A glutamate on a helix of the target offers an antibody both a carboxylate for hydrogen bonding and a short aliphatic stem for packing. The target is PhnG, a subunit of alpha-D-ribose 1-methylphosphonate 5-triphosphate synthase from an unclassified Halodesulfovibrio, and the binder is an antibody Fv. All structures and binding outcomes described here come from computation, and none from experiment.

Target sequence: MNQIPIENRQHWMSVLARTPLADIQAAWGTVSDKPEYTFLRQPETGLVMIHARTNGSGSPFSMGEMTLTRCAVTINNTVGHAYIAGRDKHHAELAAVFDGLLQDPTHNALLTETVIAPLEQKLTEQQQIKAKQVASTRVDFFTMVRGED

Starting VH and VL sequences: VH: EVQLVESGPALVKPTQTLTLTCSFSGFSLSTPPVLVSWIRQPPGKALEWLALILILTRSDYITYSSSLKTRLTISKDTSKSQVVLTMTNMDPVDTATYYCARSPVSHSGSDLAPQLWGRGTLVTVSS VL: QPVLTQPPSASGTPGQRVTISCSGSSSNFAKLYVSWYQQVPGTAPKLLIYGNNKRASGVPDRFSGSKSATSASLAISGLQSEDEADYYCAARDSINSSGWVFGGGTKLTVL

A model of the two together, with the target as the first chain:
């Protein structure tokens, strides 16, 4: 079977969603033959409710609202989707286009090497810099997480 | 001028392993991406795709016909500008003309149809 | 796996327009890209159409392709004697597999 596992798609969608727009735009600039695509869903910003539970009591409550921008495109006879925190419609559009292109296993191999892996590496490096900054002032959180949902 | 040439034995006995080489001229396998397929055609019958290799800078992507995958191995030799196909346990039904073909590769996700074909090499499997 | 079905033969006279059909057996056919190949006996296949309806470089515009949810067609207008050949459709399943599947071929005779 040459099908792409669902967890691989969840992974690249996460990388695309977490990557700053400037980096996705730079990656888009390296695509030598821009694909044609149409909108199945125009980029649209909305509000979603964030829910949590108090310490196992089972009663959910709203912790607040977050802004989410959604986009869906039809590309190469498949549908690319994006769900981006915030209001950046262009970010959602480019992420949806990349999601569509990545669903073909052959193009996936090319785009993973040239786009997704470099973006993920940059995210990891930025996370490591932030973790070093936090560690210089910081306490271990293992004992605080247990039992929290 | 870019060309592909298939080479290998014209006659193979049943159960033997077939090794075919696709040699490239006019371009280099060291300039990725490069997409190469093997396709065969039994005499008087339809074309059958066997395998592909997408050669990338850091890695290769390889896939095989699902019905034949246990018998096939595709590999590259960049220094010789060659792509190699091996097929184990040959049988008279595997008698066919074997082609290698190159597809253009783009980021757009459009169709990757094999475009540049070698002339083919006939492999006869007979005791 | 998709199965691509073509008529085994077709014919026409010089100057006519001929169509060759290719129908898919799988529900996923609508999402497949179809390519068309011409093969003169004793030679390698030549790509005519890719991406359902795009002509390969050097292919005359009297060759055209079209596709619907259940079938694809190769049309040859202004039929010429050198168009006598075998014609194959091919499709690649970009979602489930990177592999190619070929139709059984259509032998075109120019009368």
């Amino acid at each position: 079977m040459n099908q792409i596992p669902i967890e691989n798609r969840q992974h690249w969608m996460s990388v695309l969603a977490r990557t700053p727009l400037a980096d996705i735009q730079a990656a888009w600039g390296t695509v030598s033959d821009k694909p044609e695509y149409t909108f199945l869903r125009q980029p649209e910003t909305g509000l979603v409710m964030i829910h949590a539970r108090t310490n196992g009591s089972g009663s959910p409550f709203s912790m607040g609202e977050m802004t989410l921008t959604r986009c869906a495109v039809t590309i190469n006879n498949t549908v690319g989707h994006a769900y981006i925190a915030g209001r950046d419609k262009h970010h959602a559009e480019l992420a949806a286009v990349f999601d569509g292109l990545l669903q073909d296993p052959t193009h996936n191999a090319l785009l993973t090497e040239t786009v997704i892996a470099p973006l993920e590496q940059k995210l990891t490096e930025q996370q490591q810099i932030k973790a070093k900054q936090v560690a210089s002032t910081r306490v271990d959180f293992f004992t605080m997480v247990r039992g929290e949902d | 001028e870019v060309q592909l040439v298939e080479s290998g034995p014209a006659l193979v006995k049943p159960t033997q392993t077939l090794t075919l080489t696709c040699s490239f001229s006019g371009f280099s396998l060291s300039t990725p991406p490069v997409l190469v397929s093997w396709i065969r055609q039994p005499p008087g019958k339809a074309l059958e795709w066997l395998a592909l290799i997408l050669i990338l800078t850091r890695s290769d992507y390889i896939t095989y016909s699902s019905s034949l995958k246990t018998r096939l191995t595709i590999s590259k030799d960049t220094s010789k500008s060659q792509v190699v196909l091996t097929m184990t346990n040959m049988d008279p039904v595997d008698t066919a003309t074997y082609y290698c073909a190159r597809s253009p590769v783009s980021h757009s996700g459009s169709d990757l149809a094999p475009q540049l074909w070698g002339r083919g090499t006939l492999v006869t499997v007979s005791s | 796996q998709p199965v691509l079905t073509q008529p085994p033969s077709a014919s026409g006279t010089p100057g006519q327009r001929v169509t060759i059909s290719c129908s898919g057996s799988s529900s996923n056919f609508a999402k497949l890209y179809v390519s068309w190949y011409q093969q003169v006996p004793g030679t390698a296949p030549k790509l005519l159409i890719y991406g359902n309806n795009k002509r390969a470089s050097g292919v005359p515009d009297r060759f055209s392709g079209s596709k619907s949810a259940t079938s694809a067609s190769l049309a040859i207008s202004g039929l010429q004697s050198e168009d006598e050949a075998d014609y194959y459709c091919a499709a690649r399943d970009s979602i489930n597999s990177s592999g190619w599947v070929f139709g059984g071929g259509t032998k075109l005779t120019v009368l």

Numbering is sequential along each chain and follows no antibody convention. In the starting model, CDR-H2 lies along that helix: VH Y61 covers target P105, T106 and A109, VH L56 covers target A109, L110 and E113, and the backbone of VH T57 and R58 hydrogen-bonds to E113, the glutamate in question. CDR-H3 reaches target V31, P35, H107 and L111. VL R92 forms a salt bridge with target D104, and CDR-L1 meets target N76 and N77. Each trial mutates the template, meaning the best design so far, and is compared with it.

Trial 1 makes VH P33L, and the variant's predicted binding trails that of the template. The proline, in CDR-H1, packs against target L110. Leucine keeps this contact and also reaches target T114, so the contacts do not explain the decline. Proline may help by restricting the shape of the loop.

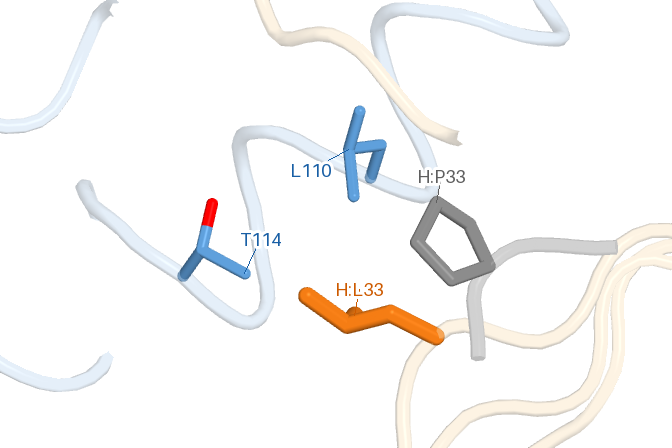
VH P33L beside target L110 and T114, with the old side chain gray, the new one orange and target residues blue. Throughout, dashed lines are the polar contacts of just the one model drawn; some don't hold up in repeat predictions, and the text doesn't count them.

Trial 2, VH L56V/Y61I/S108R/G109D, amounts to a predicted setback. The Fv adopts a different pose, in which VH V56 and I61 leave the helix for a patch around target V79. VH R108 contacts target E36, Y37 and T38, while VH D109 has no lasting partner in place of the glycine's backbone bond to target H107. Shrinking both hydrophobic CDR-H2 residues while adding charges to CDR-H3 may undermine the original fit, but the effects cannot be separated.

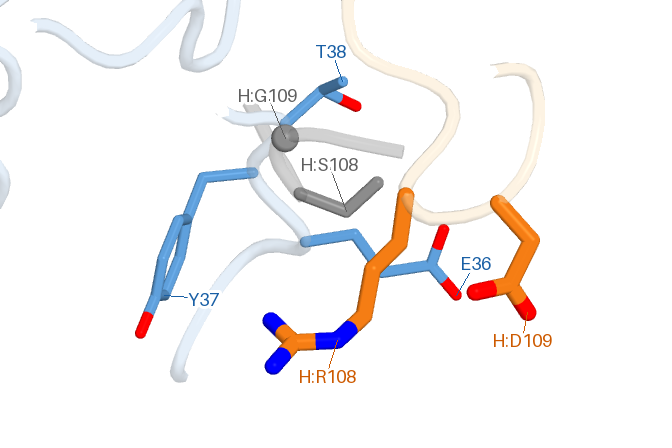
VH S108R and G109D with target E36, Y37 and T38, the old binder overlaid on the new pose.

With VH L54R/Y61I/G109Q and VL K31S in trial 3, the binder is expected to bind far worse. In the template, VH L54 and Y61 rest on target T106, VH G109 bonds to target H107, and VL K31 lies against target N77. The variant cannot be placed reliably, so its contacts are unknown. A charge beside the helix and the loss of the tyrosine ring are both plausible costs.

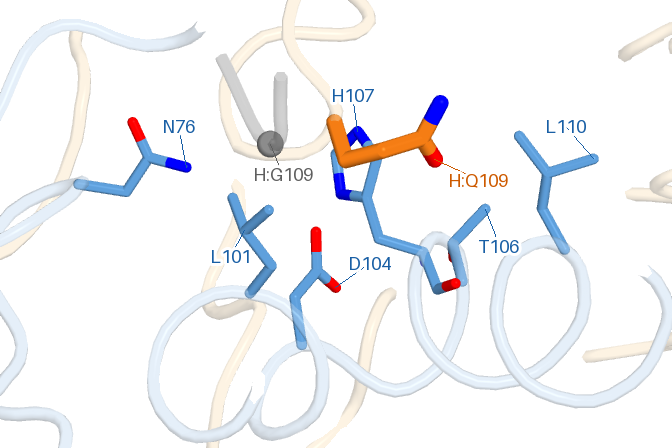
VH G109Q overlaid on the template's pose, near target N76, L101, D104, T106, H107 and L110.

In trial 4, VL S94V leaves the binder on par with the template in predicted binding. The serine, in CDR-L3, touches target D104, whereas valine makes no persistent contact. The serine's contact therefore seems to contribute little, and the mutation is not retained.

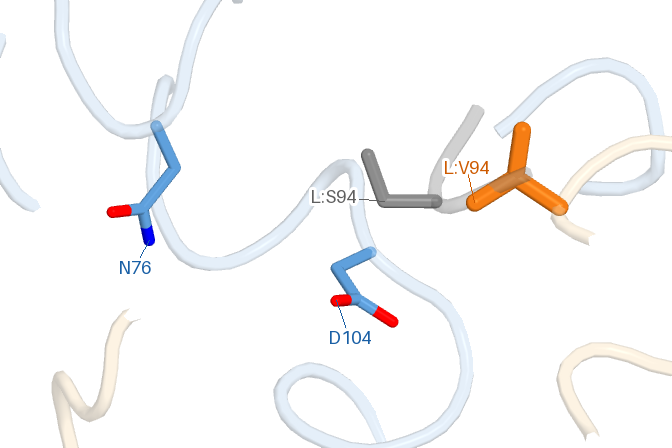
VL S94V near target N76 and D104.

Trial 5 makes VH L56V alone, and modelled binding resembles that of the template. The shorter side chain keeps target E113 but gives up A109 and L110, which neighboring VH L54 takes over. VH S106 also gains a backbone bond to target S32, and VH H107 loses target L110. The handover between the CDR-H2 residues probably cushions the change. The template keeps its leucine.

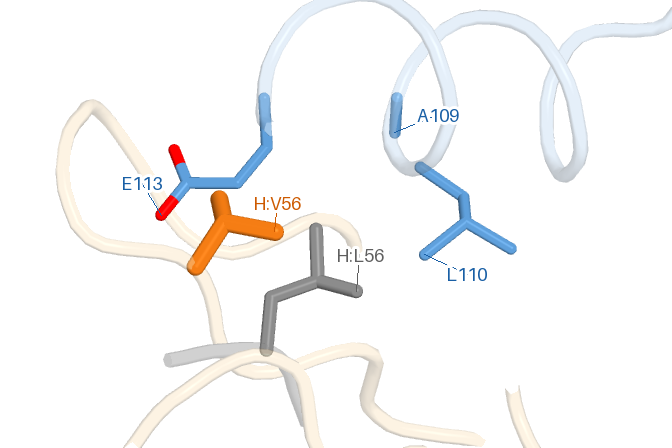
VH L56V with target A109, L110 and E113.

Trial 6, VH T57S/R58Q with VL R92F/S98I, is a computed setback. The Fv settles into another pose, with VH S57 and Q58 near target Q3, the glutamine bonding to the backbone of target I4, and VL F92 and I98 against target L40 and R41. Their predecessors' bonds to target E113 and D104 are gone. Removing both arginines that face these acidic residues may unseat the Fv, although neither change is tested alone.

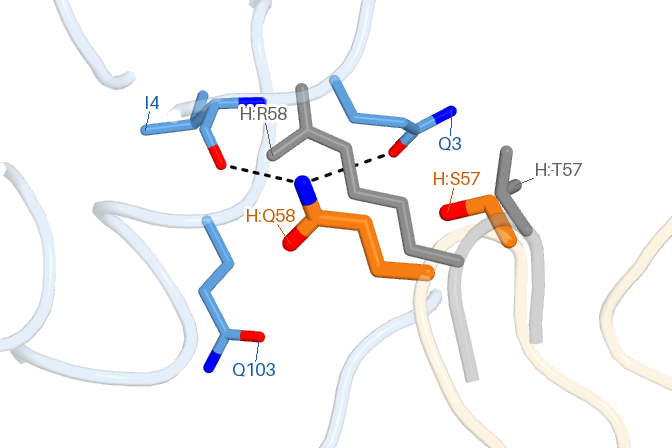
VH T57S and R58Q with target Q3, I4 and Q103, the old binder overlaid on the new pose.

With VH D111S in trial 7, the binder is expected to bind better. The aspartate, in CDR-H3, has no stable partner. After a shift in pose, the backbone of the serine hydrogen-bonds to target D33, and VH S110 bonds to the same residue. Removing a negative charge probably lets the loop approach this carboxylate. VH L54 also gains target A109 and L110, while some contacts lapse, including the VH R58 backbone bond to target E113. This variant becomes the template.

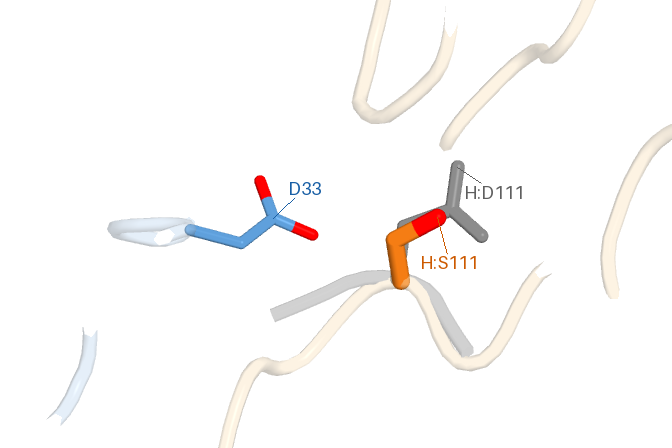
VH D111S with target D33, the old binder overlaid on the new pose.

In trial 8, VH T57R puts the binder roughly level with the template in predicted binding. Arginine preserves the backbone bond to target E113 and trades the threonine's side-chain hydrogen bond for packing, without forming a salt bridge. VL R92 and S94 gain bonds to target H107 and N76, respectively. Position 57 appears to work mainly through its backbone, and the template is unchanged.

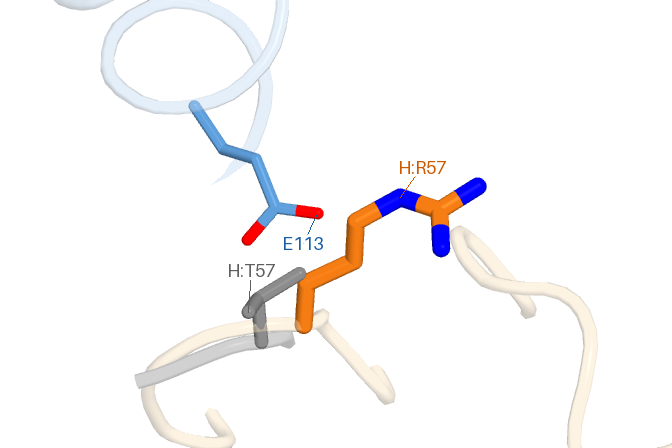
VH T57R with target E113.

Trial 9 combines VH L52F/L54K with VL S94D/S98Q, and predicted binding falls far behind that of the template. There, the VH leucines cover target T106, A109 and L110, VL S98 hydrogen-bonds to target D104 and T106, and VL S94 only grazes the surface. No dependable pose emerges for the variant. Larger residues may crowd the start of the helix, lysine is a poor match for A109 and L110, and the aspartate could repel D104, but none of these effects is isolated.

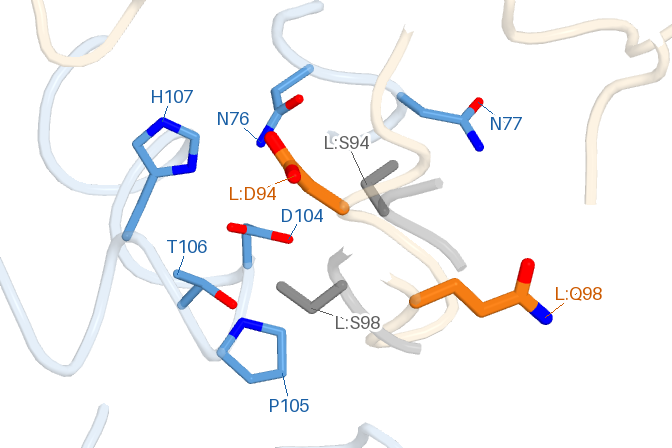
VL S94D and S98Q overlaid on the template's pose, near target N76, N77 and D104 through H107.

Trial 10, VH T57R/H107L/S108Y/G109P, amounts to a predicted improvement. The pose shifts, and CDR-H3 engages the target more fully. VH H107 had bonded to target S32, whereas the leucine nestles among target P35, H107 and L111 and bonds through its backbone to target N76. VH S108 and G109 had made only glancing contacts. Now the tyrosine lies along target D33, K34 and P35, bonding to the K34 backbone, and the proline packs against target N76 and H107.

In CDR-H2, VH R57 keeps its backbone bond to target E113, VH R58 regains its own, and VH L56 returns to target L110 as VH L54 withdraws. Since T57R alone is neutral, the gain probably comes from the CDR-H3 mutations together, which fill a partly nonpolar surface and may stiffen the loop. All four mutations pass into the template.

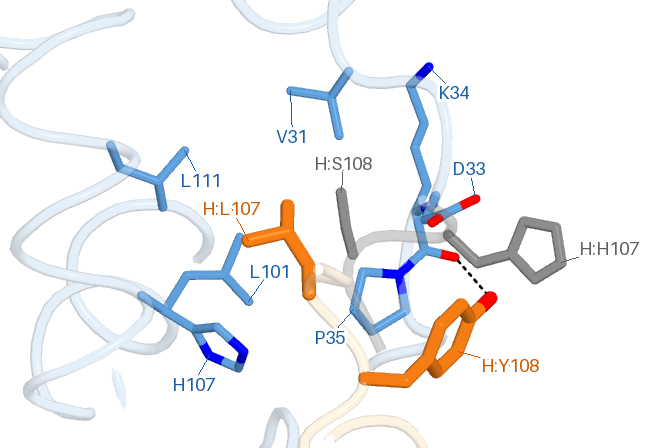
VH H107L and S108Y with target V31, D33, K34, P35, L101, H107 and L111, the old binder overlaid on the new pose.

With VH L56I in trial 11, the binder is expected to bind worse. Isoleucine touches the same target residues as leucine, A109, L110 and E113. Farther away, VH S106 loses its hydrogen bond to target D33 and VH L107 gains target V31. The local contacts do not account for the result. Branching near the backbone is a doubtful cause, since valine is tolerated in trial 5, albeit on an earlier template.

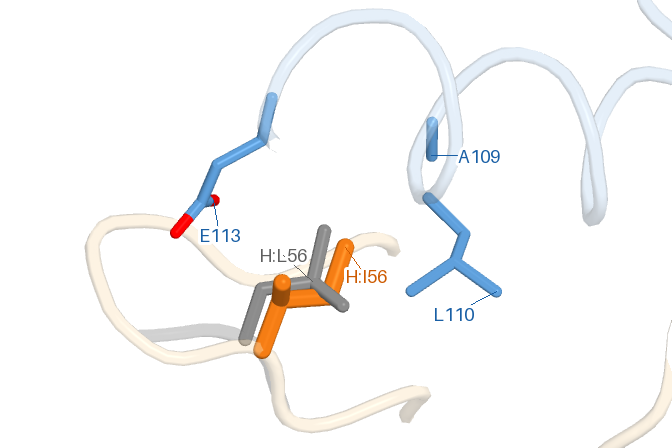
VH L56I with target A109, L110 and E113.

In trial 12, VH S106L makes the binder inferior to the template in modelled binding. The serine, in CDR-H3, hydrogen-bonds to target D33 and, through its backbone, to target H107. Leucine makes neither bond and merely brushes target T30. The pose shifts, and VH R58 lets go of target E113. A small hydroxyl side chain seems better suited to a position facing an aspartate.

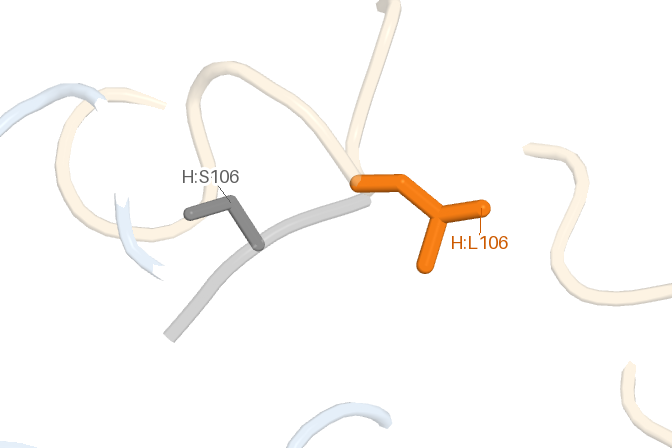
VH S106L, with the old binder overlaid on the new pose and no target residue near enough to draw.

Trial 13 makes VH P109I, and computed binding lags behind that of the template. Proline packs against target N76 and H107. In a shifted pose, isoleucine instead meets target V31 and L111 and bonds through its backbone to target H107. VH S59 loses its bonds to target E113, and VH R58 no longer packs there. The proline ring probably holds CDR-H3 in a shape that lets CDR-H2 stay seated.

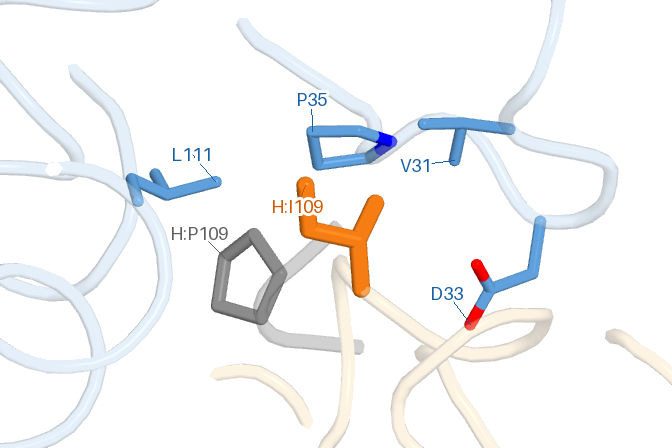
VH P109I with target V31, D33, P35 and L111, the old binder overlaid on the new pose.

Trial 14, VH R58Y/P109T with VL S94K/S98Y, is a large predicted setback. VH Y58 keeps the arginine's contacts with target E113, and VH T109 exchanges the proline's packing for a backbone bond to target H107. Where the VL serines made slight contact, VL K94 bonds to target N76 and forms a salt bridge with D104, and VL Y98 packs against target N2, D104 and P105. However, the pose shifts, breaking the bonds from VH S59 to target E113 and from VH S106 to target D33. Proline loss may contribute, as in trial 13, though the other mutations could share the cost.

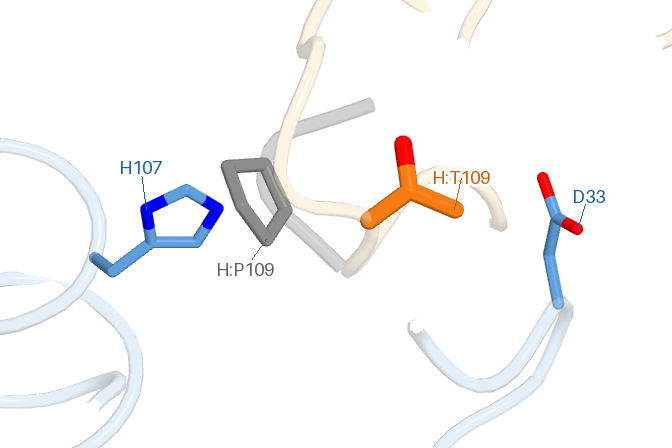
VH P109T with target D33 and H107, the old binder overlaid on the new pose.

With VH L56M/L107P/Y108R and VL R92F in trial 15, the binder is expected to bind far worse. The mutations alter the leucine on the helix, replace the CDR-H3 pair around target P35, and remove the salt bridge to target D104. The variant has no trustworthy pose. Disturbing these separate anchors together probably explains the decline, but their individual shares are unknown.

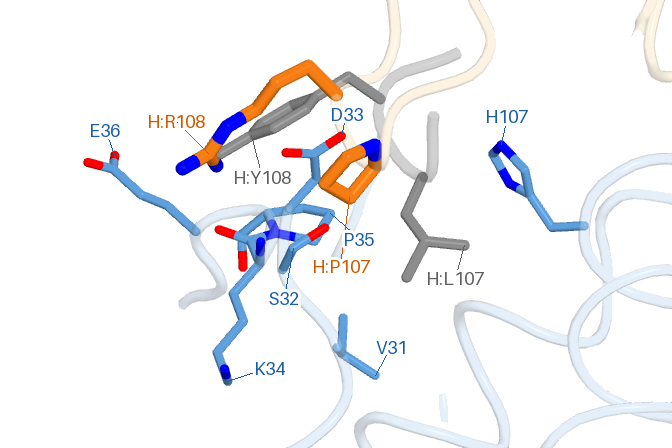
VH L107P and Y108R overlaid on the template's pose, near target V31 through E36 and H107.

The best design overall is that of trial 10, carrying VH T57R/H107L/S108Y/G109P/D111S with VL unchanged. Its interface is modelled with confidence, and its predicted binding is far better than that of the starting design.

Final VH and VL sequences: VH: EVQLVESGPALVKPTQTLTLTCSFSGFSLSTPPVLVSWIRQPPGKALEWLALILILRRSDYITYSSSLKTRLTISKDTSKSQVVLTMTNMDPVDTATYYCARSPVSLYPSSLAPQLWGRGTLVTVSS VL: QPVLTQPPSASGTPGQRVTISCSGSSSNFAKLYVSWYQQVPGTAPKLLIYGNNKRASGVPDRFSGSKSATSASLAISGLQSEDEADYYCAARDSINSSGWVFGGGTKLTVL

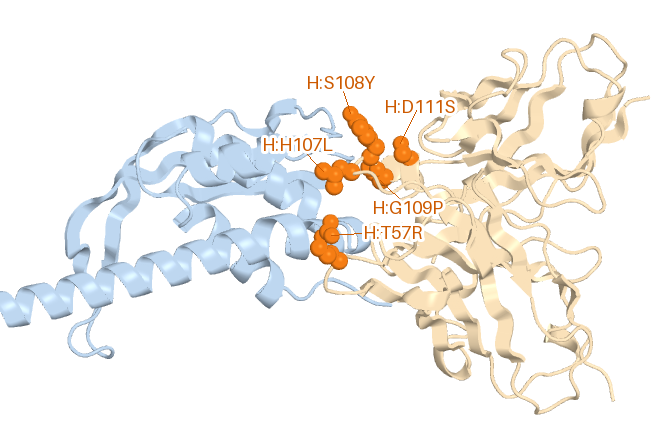
The whole final complex, with the target pale blue, the binder pale orange and side chains that differ from the start as orange spheres.

Against this target, the predictions favor a binder that holds the helix with CDR-H2 and fills the neighboring surface with CDR-H3. On the helix, VH L56 and Y61 supply aliphatic and aromatic packing from target P105 to E113, while the backbone of VH 57 to 59 and the hydroxyl of VH S59 bond to E113. Threonine and arginine both serve at VH 57. In CDR-H3, the favored set is a small hydrogen-bonding serine at 106, a hydrophobic leucine at 107, an aromatic tyrosine at 108, a rigid proline at 109 and an uncharged serine at 111. VL R92 provides a positive partner for target D104, and VL K31, Y33 and N96 add polar contacts at target N77 and N2.

The predictions disfavor aspartate at VH 111, near target D33, as well as leucine at VH 33 or 106 and isoleucine at VH 56 or 109. Basic residues at VH 54 or 108, isoleucine at VH 61, phenylalanine at VL 92 and larger residues at VL 98 also warrant caution, although they are tested only in combination. New contacts do not by themselves improve predicted binding, particularly when they come at the expense of established bonds to target E113 and D33.